Reshaping a minibinder against an HD/PDEase domain

The surface this binder covers is made of helices and neighbouring loops, with a stretch of hydrophobic side chains bordered by polar and charged ones. It belongs to an HD/PDEase domain-containing protein from Candidatus Marsarchaeota group 2, and the sequence may represent just one domain. All structures and binding outcomes here are computed; none is measured.

Target: MDIMVGKVTDFIHDSRDLMHVRRFTTVRGFQDESVAEHSYYTTLYAMVICDLEAAEGRRVDASEVLRRCLLHDLDEARVSDIPRPIKHANHEVQSTISKISAQVYEELVSPLPPIVRDEYVRLWNKDSSYEAKVQKAADLLEALAWAIEEQTMGNMRVKSLKIAENLLAEIREIGVPSATKIAEQLISEIH

Starting binder, 63 residues: RRSYRSEIIRAAIRLLAIAERRGDDEAARVLADFLRSLLDSGEYDEEDRATLRDALREYERRQ

The two are predicted to dock like this:
């Protein structure tokens, strides 16, 4: 009897917790967003970025990118979104958080068949690939879209802290041309 | 709504609980030391400080 189906159902149930985890932003916003919603939009924006990159002749493995996007915050089903003051408190705390996140992620994917589990661990870990850069750029682009909507709705704290401008700078540093162009067009809407 | 500082405290306490449940004593120690640093910082009101003390008291009791 193949018991892999029963173990896979544990992953199915556990992953649904993402819809109950709130995104933890630097400032309070008018719009609450779950980590599941964030992951959906990040993946959608990554898909657009991949297609624009391909149209411009830059090779990118879209399947790799989208799978990275879907998995990138899955550990937050257990640890929740961790605020920057904790994450960046000092090297020892940062290292401890990274270890906990990796351990929790490995538990979440542990019910999957070994070949699948090992691939999902690989996709979750950061590396220097262009696909990882596209995933990171899409992640930042989703946060930028949120910040722009907040600012348009009158969130003066988002504006005064220059959240949108800082996110644009980070996107530029990633170096994915299509993501940078989208981000520049978005931010022009509030200037 | 709860303040941004109160949410930081809750997140830190959650991380400590996860470390303890997993039996990772060193991670728990690092996070408990971080909670103590928040308590000592002077940046938190009486309610938040009480929450921090309660969490640290429970940690020490479980040692």
């Amino acid at each position: 009897m193949d018991i892999m189906v029963g173990k896979v159902t544990d992953f199915i149930h556990d992953s649904r917790d993402l819809m109950h985890v709130r995104r933890f932003t630097t400032v309070r916003g008018f719009q609450d967003e779950s980590v599941a919603e964030h992951s959906y939009y990040t993946t959608l924006y990554a898909m657009v970025i991949c297609d624009l990159e391909a149209a411009e002749g830059r090779r990118v493995d879209a399947s790799e990118v989208l799978r990275r996007c879907l998995l990138h915050d899955l550990d937050e089903a257990r640890v929740s979104d961790i605020p920057r003051p904790i994450k960046h408190a000092n090297h020892e705390v940062q290292s401890t958080i990274s270890k906990i996140s990796a351990q929790v992620y490995e538990e979440l994917v542990s019910p999957l068949p070994p070949i699948v589990r090992d691939e999902y661990v690989r996709l979750w870990n950061k590396d220097s690939s262009y696909e990882a850069k596209v995933q990171k750029a899409a992640d930042l682009l989703e946060a930028l879209a949120w910040a722009i909507e907040e600012q348009t709705m009158g969130n003066m704290r988002v504006k005064s802290l220059k959240i949108a401008e800082n996110l644009l700078a980070e996107i530029r540093e990633i170096g994915v041309p299509s993501a940078t162009k989208i981000a520049e067009q978005l931010i022009s809407e509030i200037h | 709504r709860r303040s941004y500082r109160s949410e930081i405290i809750r997140a830190a306490i959650r991380l400590l609980a996860i470390a303890e449940r997993r039996g990772d004593d060193e991670a728990a120690r690092v996070l408990a030391d971080f909670l103590r640093s928040l308590l000592d910082s002077g940046e938190y009101d009486e309610e938040d400080r009480a929450t921090l003390r309660d969490a640290l008291r429970e940690y020490e009791r479980r040692q």

The binder presents its first two helices to the target. Mutations are always in the binder, and each mutant is made from and compared with the incumbent, the best design so far.

Q: What happens when Ala12 goes to Lys and Phe34 to Leu?

A: Predicted binding is sharply reduced. Ala12, in the first helix, grazes the target's Ile86, and Phe34, in the second, rests against its Ile86, Ala89 and Val93. The mutant cannot be placed reliably, so we can only infer that a charge beside this hydrophobic patch, a lost ring, or both are responsible.

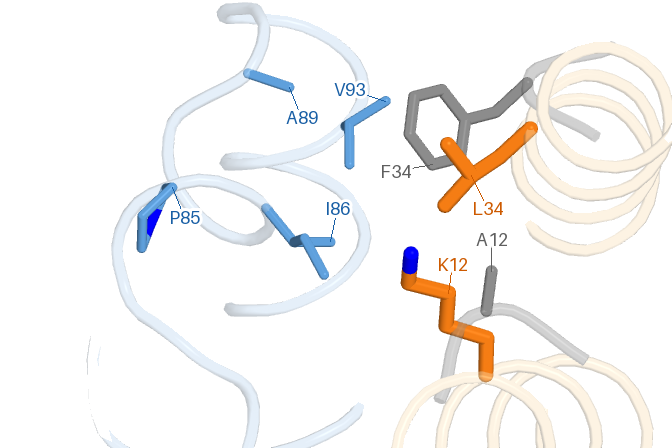
Phe34 to Leu and Ala12 to Lys, with old side chains gray, new ones orange and the target's Pro85, Ile86, Ala89 and Val93 blue. Each close-up shows one of several predicted models, with close polar atoms joined by dashes; the description keeps to bonds found in a majority of the models.

Q: Suppose Ile18 becomes Leu and Phe34 becomes Tyr?

A: This mutant comes out ahead in the prediction. Leu18, in the first helix, keeps the target's Val79 and also reaches its Ile100, while Tyr34 covers the same residues as Phe did. Moving the branch farther along side chain 18 may improve the fit, though the pair leaves credit undivided. Both mutations enter the incumbent.

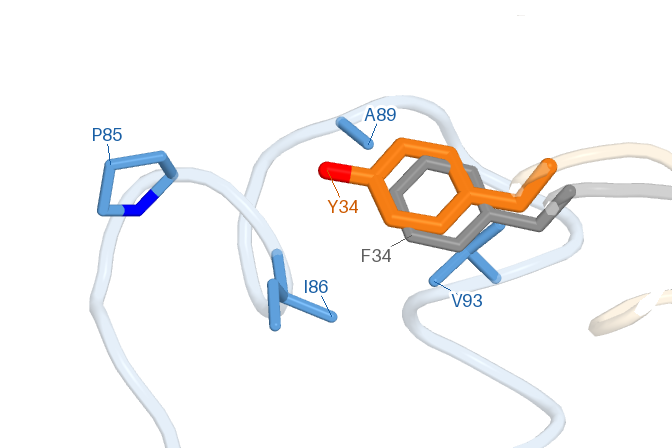
Phe34 to Tyr near the target's Ile86, Ala89 and Val93.

Q: How about Arg14 to Gly, Leu15 to Tyr and Ala27 to Val?

A: We expect a far weaker binder. In the incumbent, Arg14 hydrogen-bonds to the target's Ser80, Leu15 lies against its Ile82 and Ile97, and Ala27 brushes its Thr96 and Ile100. No dependable pose emerges for the mutant. Glycine may loosen the first helix, and the larger side chains may crowd the interface.

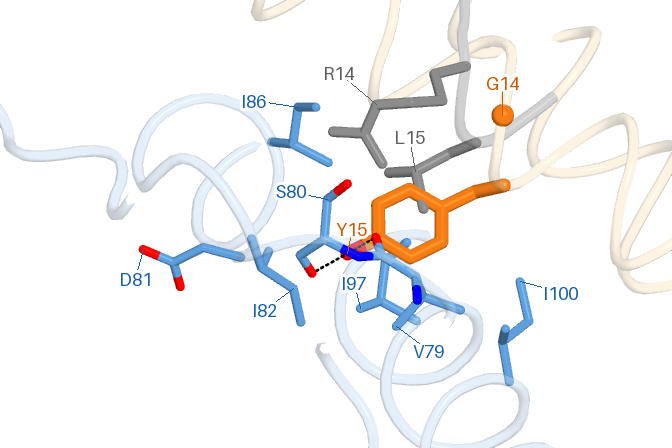
Leu15 to Tyr and Arg14 to Gly near the target's Ser80, Ile82 and Ile97.

Q: What do Ile8 to Pro and Ala27 to Glu do?

A: The mutant falls far behind in the prediction. Ile8 touches the target's Pro85 and Ile86; proline keeps only Pro85 and, lacking an amide hydrogen, probably disturbs the first helix. Glu27, in the second helix, presses closer to the target's Thr96 and Ile100, but neither can balance its charge.

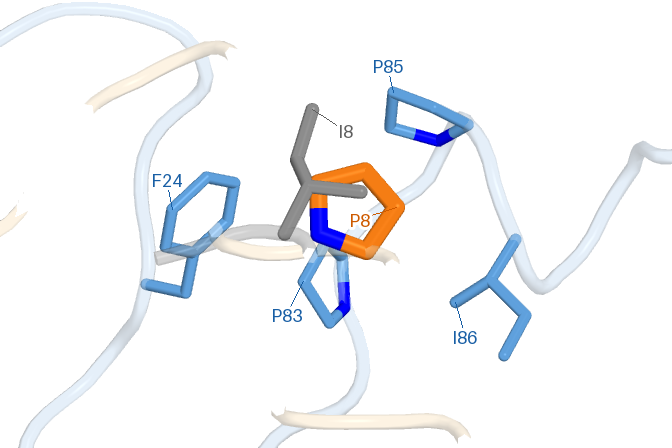
Ile8 to Pro near the target's Pro85 and Ile86.

Q: And Arg22 to Leu with Ala27 to Ser?

A: Predicted binding is improved. Arg22, late in the first helix, has a hydrogen bond to the target's Gln103 and a salt bridge to its Glu107. Leu22 simply leans against both, and the binder's Asp24 and Arg21 take over the hydrogen bond and salt bridge respectively. Ser27 settles against the target's Ile100. Packing thus seems to be gained with polar pairing preserved, and both mutations are kept.

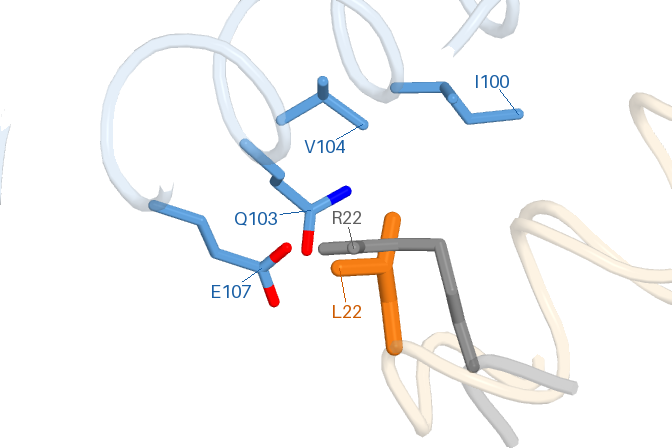
Arg22 to Leu near the target's Gln103 and Glu107.

Q: What of Ser6 to Thr and Glu7 to Ala, early in the first helix?

A: Predicted binding is essentially unchanged. Neither residue at position 6 engages the target consistently. Ala7 loses most of Glu7's contact with the target's Phe24, suggesting that this contact contributes little. The incumbent stays.

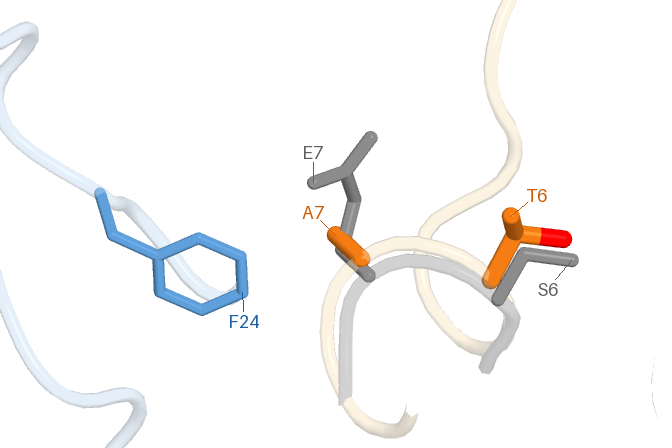
Glu7 to Ala and Ser6 to Thr, with the target's Phe24.

Q: What follows from Arg14 to Leu and Leu22 to Ser?

A: The mutant is predicted to bind more weakly. Leu14 touches the target's Val79 but cannot replace the hydrogen bond that Arg14 now makes to its backbone. Little Ser22 loses the target's Glu107 and hardly reaches its Gln103. The binder's Ser27 and Val30 also lose the target's Ile100 and Thr96, hinting at a looser second helix.

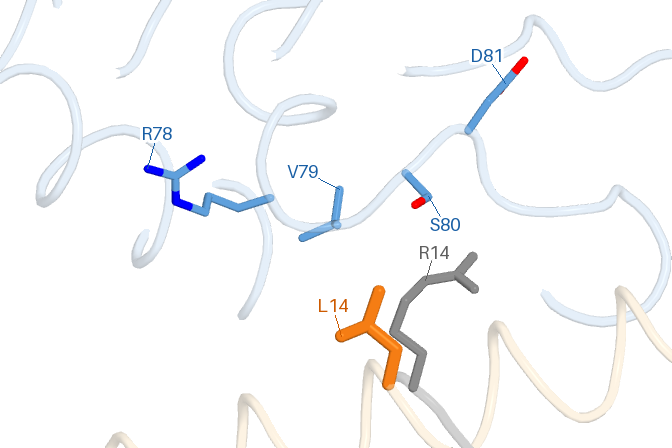
Arg14 to Leu near the target's Val79 and Ser80.

Q: How do Leu15 to Phe and Leu22 to Gln fare?

A: They come out behind in the prediction. Phe15 adds the target's Val79 to Leu15's partners, Ile82, Ile97 and Ile100. Gln22 hydrogen-bonds to the target's Gln103 but leaves its Glu107. Meanwhile the binder's Asp24 loses its own bond to Gln103, and Ser27 loses Ile100. The new contacts may merely displace useful ones.

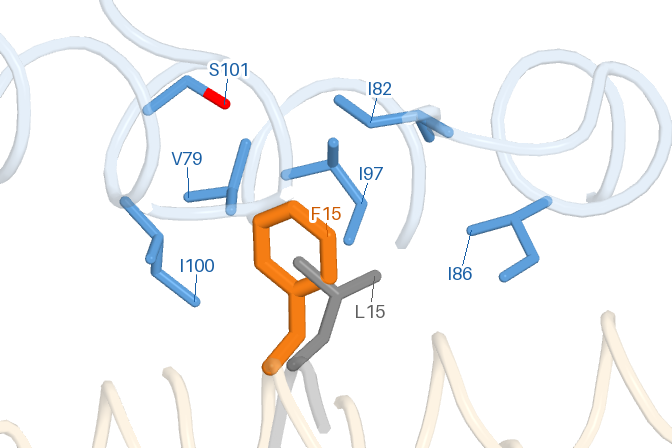
Leu15 to Phe near the target's Val79, Ile82, Ile97 and Ile100.

Q: What if Tyr4 becomes Met and Ile8 becomes Val?

A: The prediction is about level. Met4, at the start of the first helix, retains the target's Thr26 and Pro85 and adds Phe24. Shorter Val8 keeps the target's Pro85 and Ile86 but drops Pro83, and the binder's Asp24 gains contact with the target's Lys99. Gains and losses may cancel; neither mutation is kept.

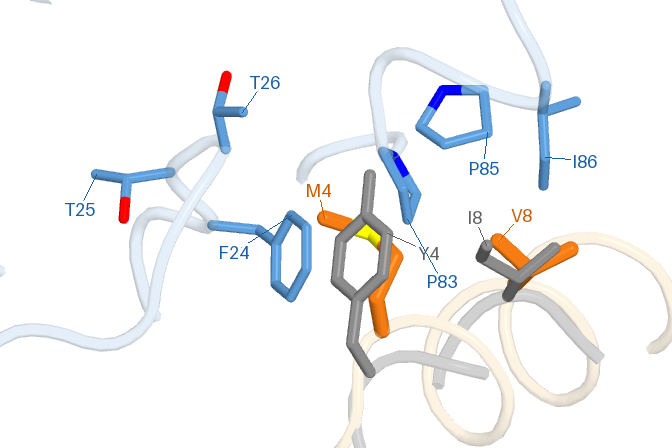
Tyr4 to Met and Ile8 to Val near the target's Phe24, Thr26, Pro85 and Ile86.

Q: Where do Tyr4 to Phe and Leu18 to Phe lead?

A: To a weaker predicted binder. Phe4 touches the same residues as Tyr4. Phe18 keeps the target's Val79 but trades Ile100 for Arg78 and Val104, and the bond between the binder's Asp24 and the target's Gln103 disappears. Perhaps the ring is too bulky to sit where leucine does.

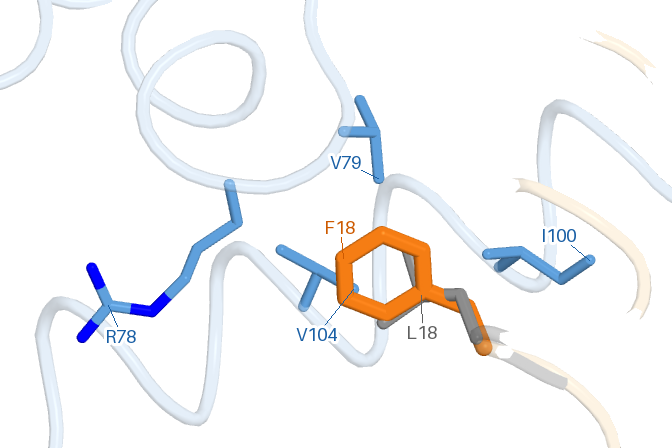
Leu18 to Phe near the target's Arg78, Val79, Ile100 and Val104.

Q: What about Ala11 to Phe with Leu18 to Asp?

A: Predicted binding is greatly reduced. Ala11, in the first helix, meets the target's Pro83; Phe11 extends to Ser80 as well and may crowd that loop. Asp18 nearly lets go of the target's Val79 and Ile100. A short, charged side chain suits such hydrophobic partners poorly, making it a likely contributor.

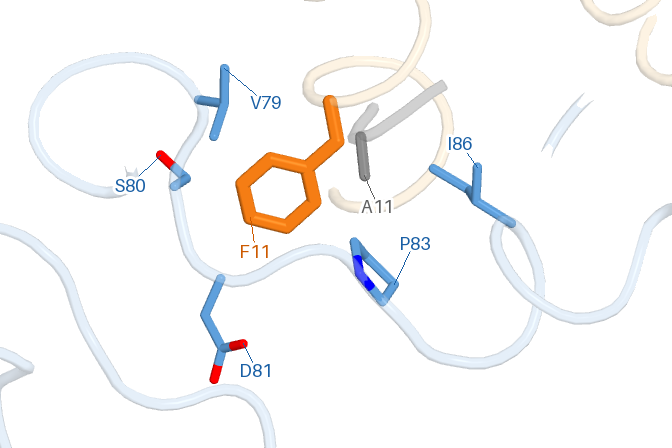
Ala11 to Phe near the target's Ser80 and Pro83.

Q: What comes of Ser3 to Ala together with Tyr4 to Met and Ile8 to Val?

A: Predicted binding holds roughly steady. Position 3, in the opening loop, has no lasting target contact either way. This time Met4 and Val8 keep exactly their predecessors' partners, so the small shifts seen earlier with this pair deserve little weight. The incumbent remains.

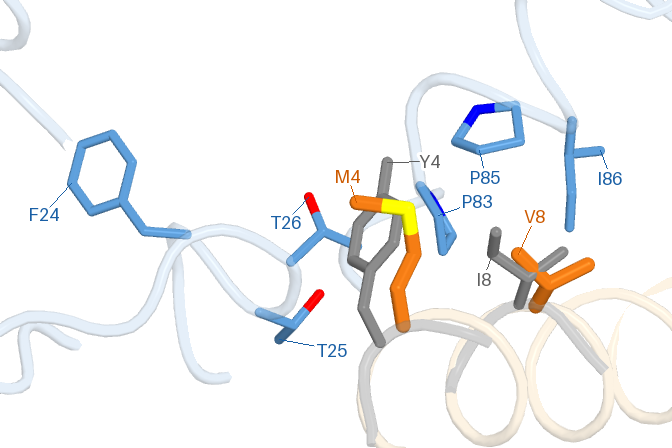
Tyr4 to Met and Ile8 to Val near the target's Thr26, Pro83, Pro85 and Ile86.

Q: How does the binder take Tyr4 to Trp and Leu31 to Lys?

A: It is expected to be a much weaker binder. Tyr4 lies against the target's Thr26 and Pro85, and Leu31, in the second helix, against its Thr96. The mutant has no trustworthy placement to inspect. Tryptophan may be too large, or lysine may put a charge where a nonpolar side chain is needed.

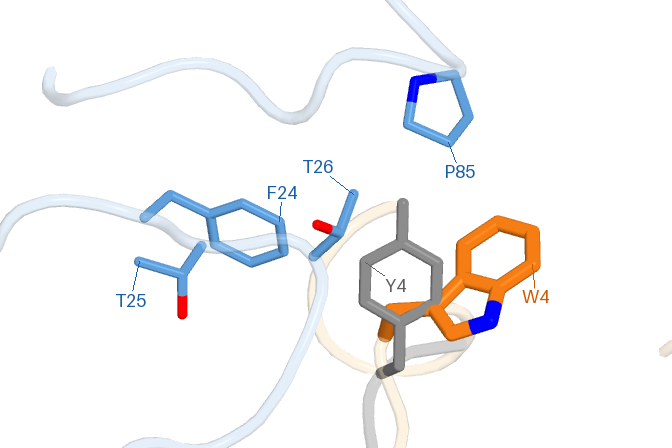
Tyr4 to Trp, laid onto the incumbent's pose, near the target's Thr26 and Pro85.

Q: What results from Tyr4 to Met, Ile9 to Val and Leu31 to Met?

A: This mutant is predicted to bind more tightly. Met4 keeps the target's Thr26 but leaves Pro85, position 9 stays out of steady contact, and Met31 meets the target's Thr96 as leucine did. Elsewhere, the binder's Arg2 gains a backbone hydrogen bond with the target's Arg28, and Arg14 rests against its Val79. A subtle reseating may explain the gain, but the contacts single out no mutation. All three are carried forward.

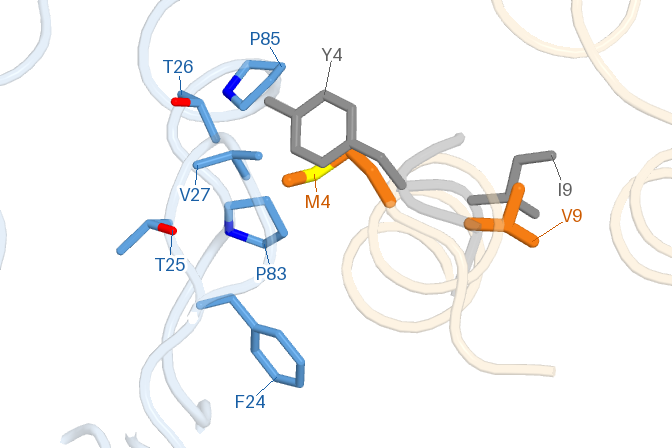
Tyr4 to Met and Ile9 to Val, with the target's Phe24, Thr26 and Pro85.

Q: Suppose we combine Leu22 to Pro, Glu26 to Arg and Met31 to Ala?

A: The mutant lands far behind in the prediction. Arg26 removes a negative charge near the target's Glu92, yet none of the new residues holds a steady contact. The binder's Arg21 picks up the target's Gln103, but Leu15, Asp24 and Ser27 lose its Ile82, Gln103 and Ile100 respectively. Proline may distort the first helix, while alanine seems too short to reach the target's Thr96.

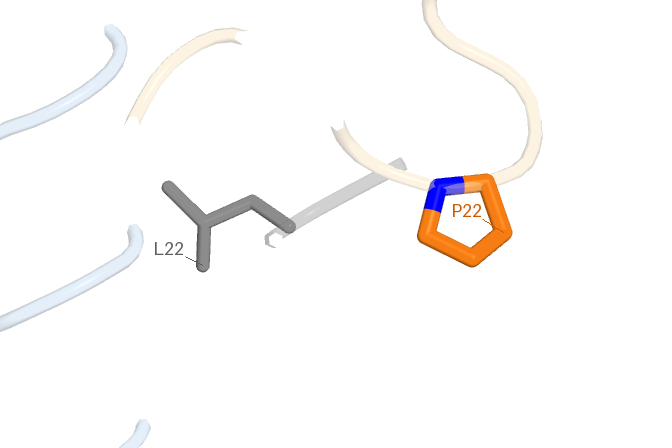
Leu22 to Pro, with the incumbent laid onto the mutant's pose and no target residue near enough to draw.

Q: What happens with Leu22 to Met and Tyr34 to Lys?

A: Predicted binding drops steeply. Met22 keeps the target's Gln103 but loses Glu107. Lys34 keeps the target's Ile86 but abandons Ala89 and Val93. A slender, charged chain probably covers this hydrophobic patch less well than a ring, although the methionine may share the blame.

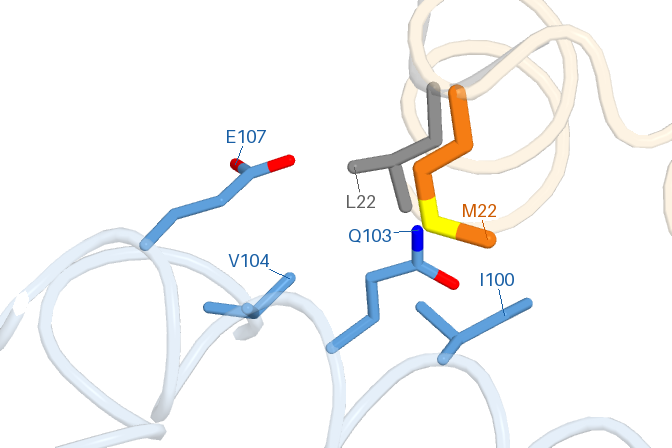
Leu22 to Met near the target's Gln103 and Glu107.

The best design overall carries Tyr4 to Met, Ile9 to Val, Ile18 to Leu, Arg22 to Leu, Ala27 to Ser, Leu31 to Met and Phe34 to Tyr. It comes out far ahead of the start in the prediction, with a confidently modelled interface.

Final binder: RRSMRSEIVRAAIRLLALAERLGDDESARVMADYLRSLLDSGEYDEEDRATLRDALREYERRQ

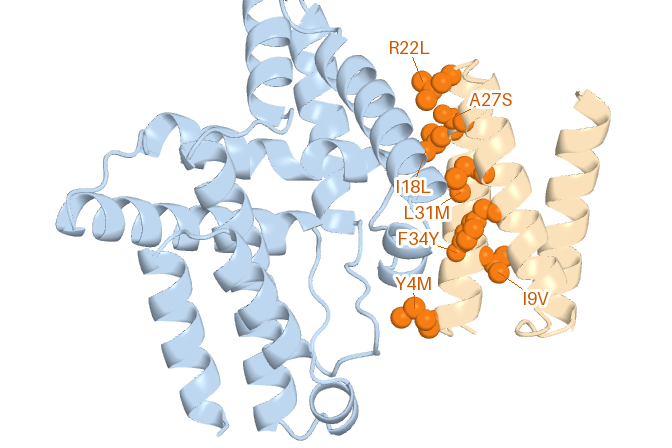
The final complex, with the target pale blue, the binder pale orange and side chains that differ from the start as orange spheres.

What does this target want? Since mutations came in groups, each preference is an inference. The predictions favor a hydrophobic centre: binder Ile8 or Val8 against the target's Pro85 and Ile86, Ala11 against Pro83, Leu15 and Leu18 among Val79, Ile82, Ile97 and Ile100, Leu31 or Met31 against Thr96, and an aromatic residue 34 over Ile86, Ala89 and Val93.

Around it, they favor Leu22 beside the target's Gln103 and Glu107, a small residue 27 beside Ile100, and polar pairings from binder to target: Arg14 with the Val79 backbone, Arg21 with Glu107, Asp24 with Lys99 and Gln103, and Arg29 with Glu92. Binder positions 3, 6 and 7 look tolerant, and position 4 accepts Tyr or Met. The predictions argue against proline or glycine in the first helix, rings at binder positions 11, 15 and 18, and charges at positions 12, 18, 27, 31 and 34.